The target was SMC-Scp complex subunit ScpB from Spirochaetia.

Target sequence: MESDKSDLKGLVEALLFLSGEPLKLASIAKSVECEKHEARELLDELILDYQEKNGGFVLKEVAGAYLFVTNEKYSEILAKLFKEKKREQLSRSSLDTLAIIAYKQPITLSEIDEIRGVSSRAMVTSLISKKLVKPVGNKEVPGRPALYGTTKDFLLHFGLNKLSDLPTPVEVKELKFENLDDLIENGQE

Starting minibinder sequence: MSRSGRSREERRREEIEEIKRLMRELIELMGEDSPMTRLVLALYAKGMSRPNAISLIRWILDDLR

All structures and outcomes described here were computed, and none was measured experimentally.

## Candidate 1

L29E, in helix 1, gave a poorer predicted binder than the starting design. Leu29 had only grazed target Arg92, whereas Glu29 formed a backbone hydrogen bond with it. Elsewhere, binder Asp63 lost its backbone hydrogen bond to target Ser91, which may have offset the new contact.

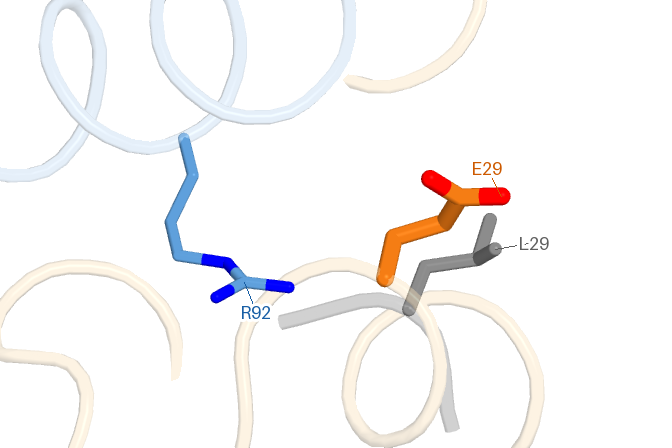
L29E beside target Arg92, with the old side chain in gray, the new in orange and the target in blue. Here and below, any dashes link polar atoms that lie close in one sampled model; the description keeps to bonds found in a majority of the models.

## Candidate 2

Together, L29H, E32Q and Y44E caused a large predicted loss, and the binder could not be placed reliably. Previously, its loop residue Glu32 had rested on target Phe177, and Tyr44, in helix 2, on target Ile184 and Gln188. A charge beside hydrophobic Ile184 may have been costly, but no change was isolated.

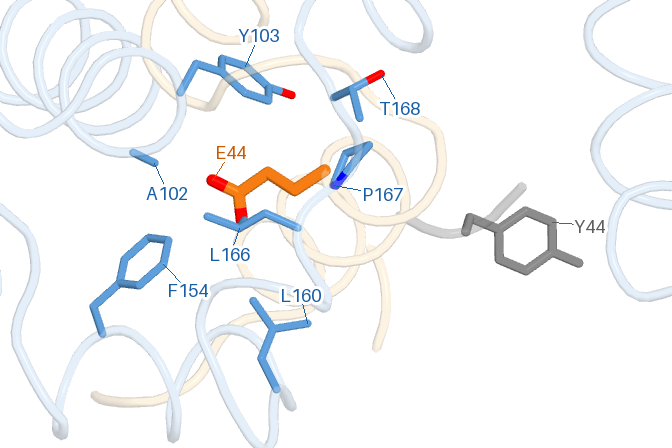
Y44E, overlaid on the earlier pose, with target Tyr103, Phe154, Leu160 and Pro167.

## Candidate 3

M48Q with L64M produced a predicted gain and became the working design. In the loop after helix 2, Gln48 kept the backbone hydrogen bond to target Gln188, and its amide added a bond to the backbone of target Phe158, which a methionine side chain cannot donate. In helix 3, Met64 stayed against target Leu95 while trading target Ser91 for Arg92. Either change could have been responsible.

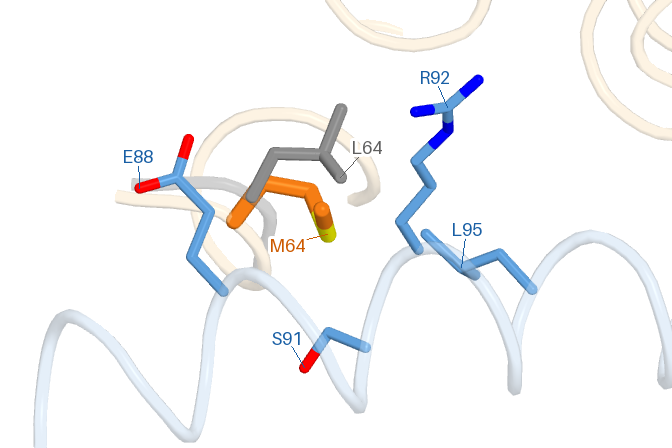
L64M with target Glu88, Ser91, Arg92 and Leu95.

## Candidate 4

Combining M23D, Y44F and A45L made a much poorer predicted binder, with no dependable pose. Met23, in helix 1, had nestled against target Leu180 and Ile184, a poor setting for a carboxylate. In helix 2, Phe44 lacked the hydroxyl that had bonded to the backbone of target Ile184, while Ala45 had made little contact. The individual effects remained unresolved.

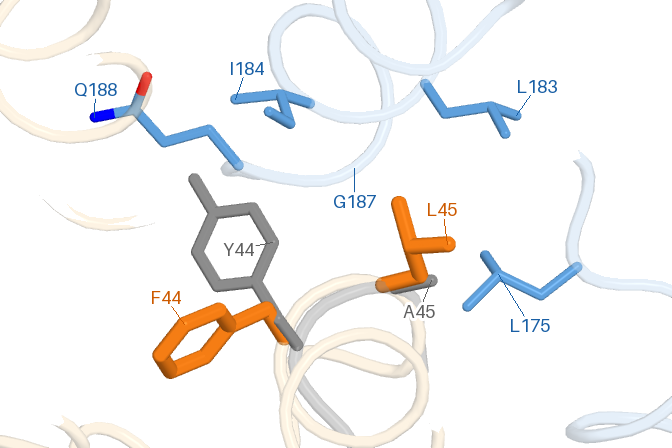
Y44F and A45L with target Leu183, Ile184, Gly187 and Gln188.

## Candidate 5

E32I, R38L and W59T led to a large predicted loss and an uncertain binding geometry. Binder Glu32 and Arg38 had both touched target Phe177, and Arg38, in helix 2, had also hydrogen-bonded to the target backbone. Trp59, in helix 3, had covered target Leu132, His157 and Phe158, a surface probably too broad for threonine, although any of the changes may have contributed.

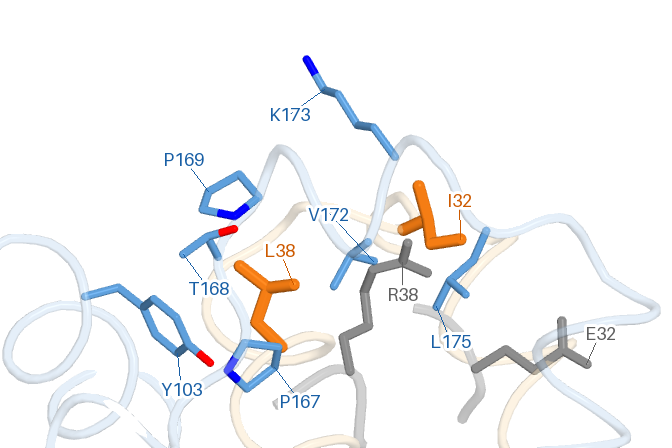
R38L and E32I with target Val172, Lys173 and Leu175.

## Candidate 6

With I60A in helix 3, the candidate was a poorer predicted binder. Both side chains only brushed target Leu95, so the contacts did not explain the result. Isoleucine may instead have supported the binder's own fold.

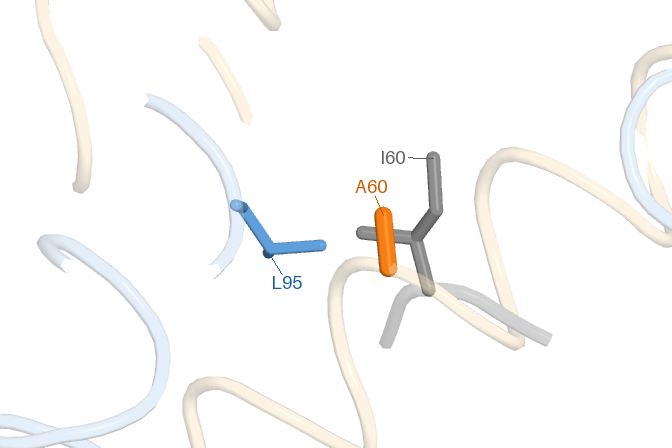
I60A beside target Leu95.

## Candidate 7

L56A, also in helix 3, yielded a better predicted binder and was kept. Alanine still met target Phe158, while binder Pro35 gained contact with target Tyr103, and binder Tyr44 with target Leu183 and Gly187. Some other contacts were lost, but the smaller side chain may have let helix 2 settle more favorably.

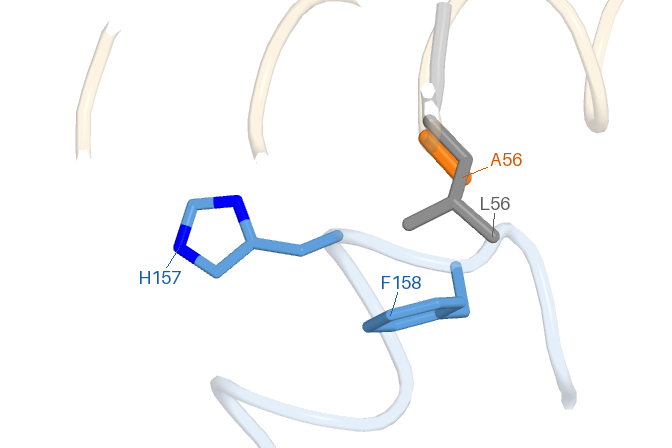
L56A with target His157 and Phe158.

## Candidate 8

A56R, at the same position, brought a predicted loss. Arginine lay against target Phe158 and hydrogen-bonded to its backbone, but binder Gln48 lost its own bond there. The long side chain seemed to displace an existing interaction, consistent with limited room at this site.

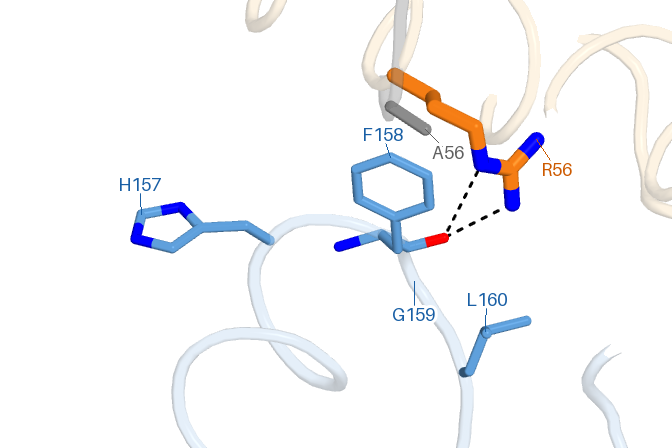
A56R with target His157, Phe158, Gly159 and Leu160.

## Candidate 9

K20H and P35N made a far poorer predicted binder. In helix 1, His20 retained contact with target Ile184 but lost lysine's packing against target Asp181 and salt bridge to target Glu185. In helix 2, Asn35 added hydrogen bonds to target Asp96 and Tyr103, while binder Ser34 lost its bond to that aspartate. The missing positive charge and the disturbed start of helix 2 were both plausible causes.

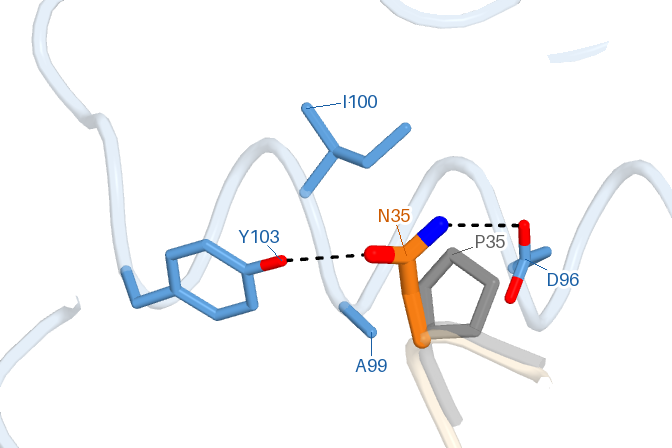
P35N with target Asp96, Ala99, Ile100 and Tyr103.

## Candidate 10

Pairing K46F with R65Q resulted in a predicted loss. Lys46, in helix 2, had formed a salt bridge with target Glu171 and hydrogen bonds to the target backbone at Ser164 and Leu166. Phenylalanine offered only packing, against target Pro167 and Glu171. The binder's terminal Arg65 had made minimal contact and Gln65 made no lasting one, leaving K46F the likelier, though unproven, cause.

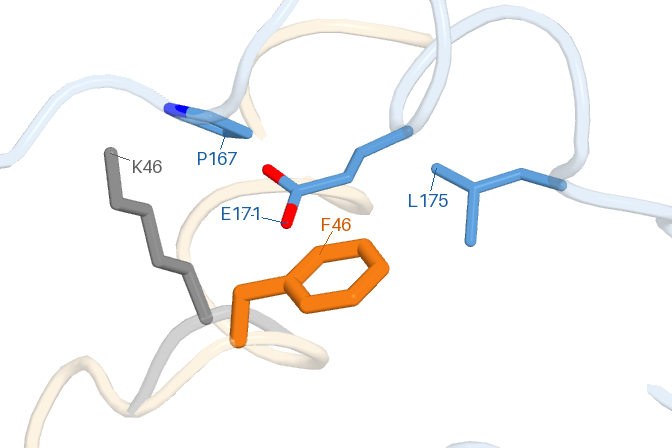
K46F with target Pro167, Glu171 and Leu175, the earlier binder overlaid on the new pose.

## Candidate 11

L39R alone caused a large predicted loss, leaving no trustworthy model of the complex. Leu39, in helix 2, had sat among target Ala99, Tyr103 and Pro167. This largely nonpolar pocket probably could not accommodate a long, charged side chain.

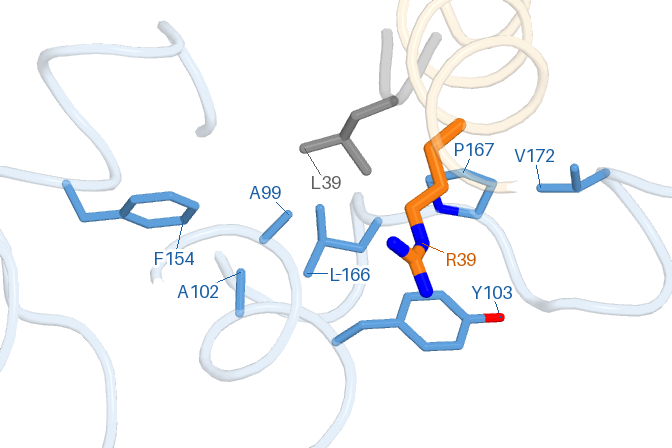
L39R with target Ala99, Tyr103, Phe154 and Pro167.

## Candidate 12

R38N left predicted binding essentially unchanged and was not adopted. Binder Arg38 had hydrogen-bonded to the target backbone at Val172 and Leu175 and leaned on target Phe177, whereas asparagine simply touched target Val172. Those hydrogen bonds therefore appeared dispensable.

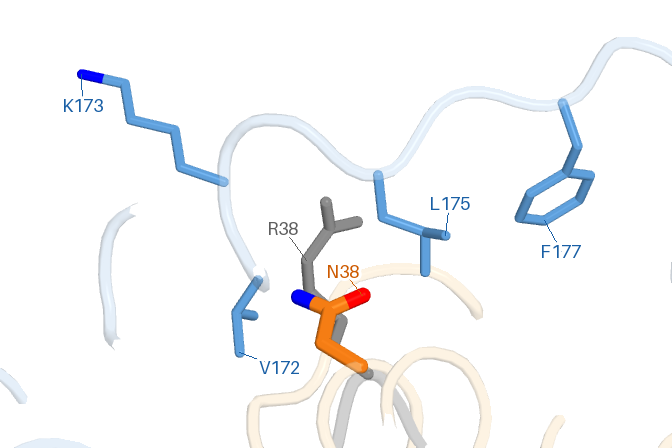
R38N with target Val172, Lys173, Leu175 and Phe177.

## Candidate 13

The candidate carrying S34V, Y44H and Q48E was a much poorer predicted binder and could not be positioned with confidence. Valine could not reproduce the hydrogen bond from the binder's loop residue Ser34 to target Asp96. Histidine lacked tyrosine's reach toward the backbone of target Ile184, and glutamate could not donate a bond to that of target Phe158. Any of these may have mattered.

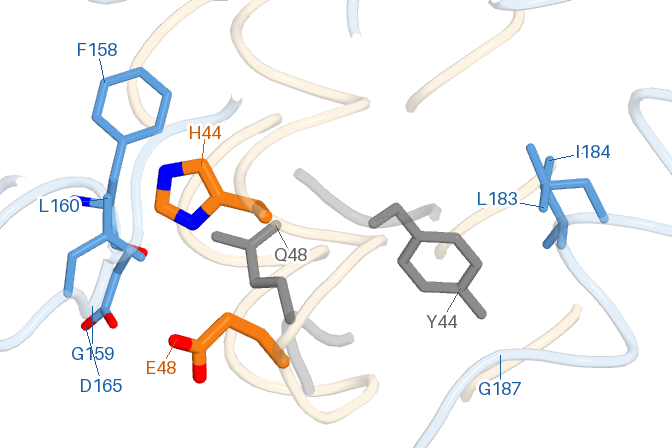
Y44H and Q48E, overlaid on the earlier pose, with target Phe158, Leu183 and Ile184.

## Candidate 14

L43Q, A45L and M64L gave a predicted gain, and all entered the working design. In helix 2, Gln43 exchanged some of leucine's nonpolar contacts for a hydrogen bond to the backbone of target Phe158. Binder Leu45 kept alanine's contact with target Leu183 and extended to Gly187, while the restored Leu64 lay against target Arg92 and Leu95. Fuller packing or the new bond may have helped, but their effects were not separable.

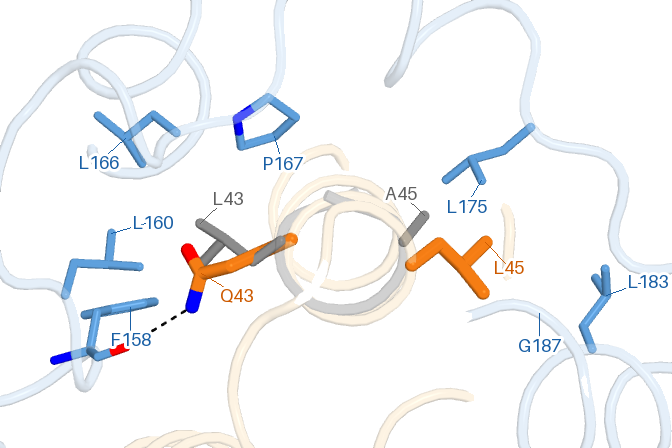
L43Q and A45L with target Phe158, Leu160, Leu183 and Gly187, the earlier binder overlaid on the new pose.

## Candidate 15

E32M, L45Y and D63E made a comparable predicted binder, and the working design stood. Binder Met32 touched target Phe177 as glutamate had, and binder Tyr45 kept target Leu183 while swapping Gly187 for Leu175. In helix 3, Glu63 added a salt bridge to target Lys130 and a backbone bond with target Leu90. Losses elsewhere around target Phe177 may have cancelled any benefit.

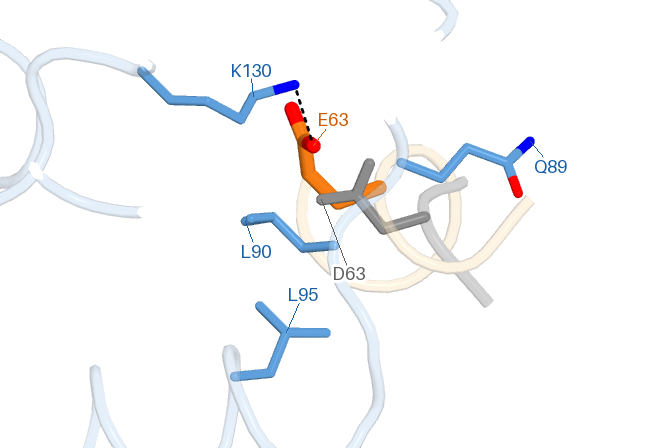
D63E with target Gln89, Leu90, Leu95 and Lys130.

## Candidate 16

L29M, L45T and A56L amounted to a large predicted loss. Binder Met29 lost the backbone hydrogen bond that Leu29 by then made to target Arg92, and binder Thr45 no longer reached target Gly187. Binder Leu56 still met target Phe158, but the bond from binder Gln43 to that residue disappeared. Crowding at position 56 would fit the earlier single changes, although it was not isolated here.

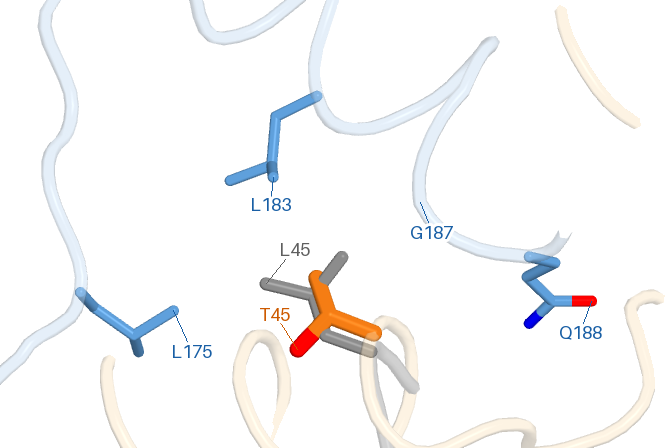
L45T with target Leu175, Leu183, Gly187 and Gln188.

## Candidate 17

With M30Y and L41F, the candidate was a far poorer predicted binder whose placement was unreliable. Met30, in helix 1, had contacted target Arg92, and Leu41, in helix 2, had fitted among target Leu175, Phe177 and Leu180. A rigid aromatic ring may have been too bulky at either site.

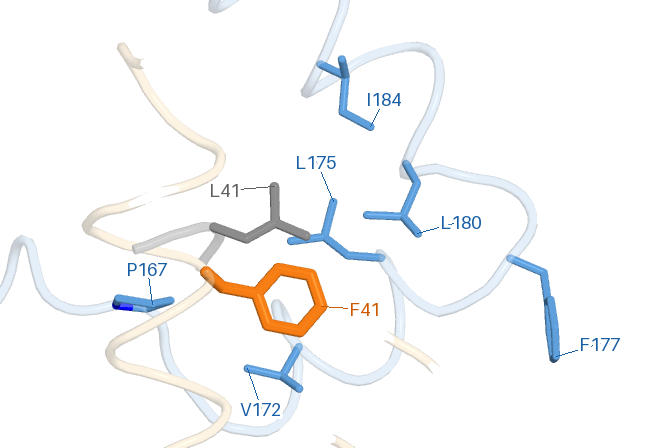
L41F with target Leu175, Phe177, Leu180 and Ile184.

## Candidate 18

D63Q, near the end of helix 3, produced a predicted gain and was retained. Aspartate and glutamine both rested on target Leu90, so the contacts offered no explanation. A neutral side chain may have suited this nonpolar neighbor better, and glutamine generally favors helices more than aspartate does.

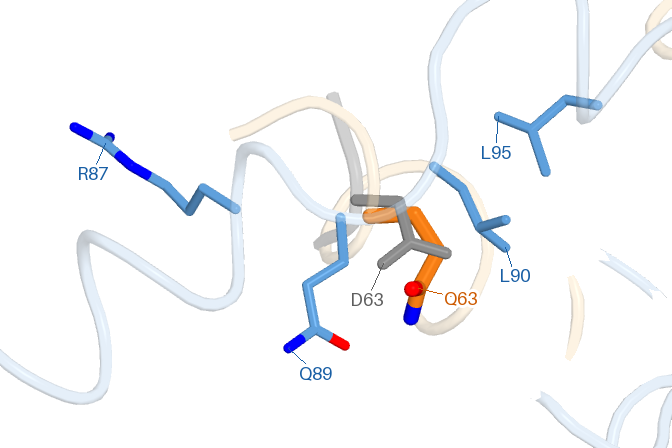
D63Q with target Arg87, Gln89, Leu90 and Leu95.

## Final design and target preferences

Candidate 18 was the best overall and a far better predicted binder than the starting design, from which it differed by L43Q, A45L, M48Q, L56A and D63Q. Its interface was modelled with confidence.

Final sequence: MSRSGRSREERRREEIEEIKRLMRELIELMGEDSPMTRLVLAQYLKGQSRPNAISAIRWILDQLR

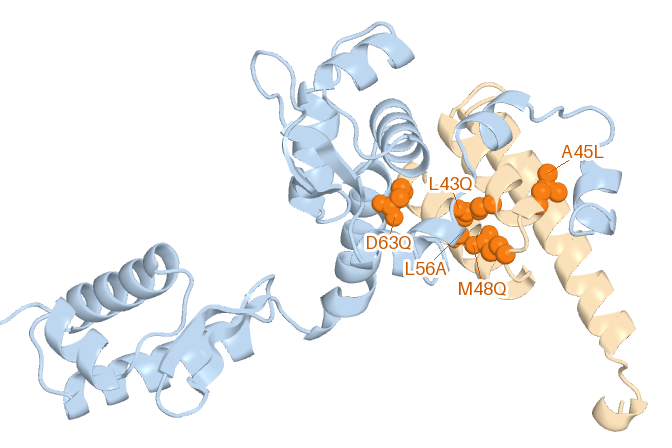
The final complex, with the target in pale blue, the binder in pale orange and side chains differing from the start as orange spheres.

The predictions favored a largely aliphatic face on helix 2, with binder Met36 and Leu39 around target Ala99, binder Leu41 beside target Phe177, and binder Leu45 on target Leu183. Flanking it, binder Met23 and Tyr44 covered target Ile184, and binder Trp59 covered target His157 and Phe158. They also favored lysines at binder positions 20 and 46, facing target Glu185 and Glu171, and hydrogen-bond donors at 34 and 48, facing target Asp96 and the Phe158 backbone. Most of these preferences rested on contacts or combined changes.

Single changes gave the clearest guidance, favoring a small residue at binder position 56, glutamine over aspartate at 63 and isoleucine over alanine at 60, while position 38 tolerated asparagine. The predictions disfavored arginine at 39 or 56, glutamate at 29 and, less certainly, acidic residues at 23 or 44 and aromatic bulk at 30 or 41.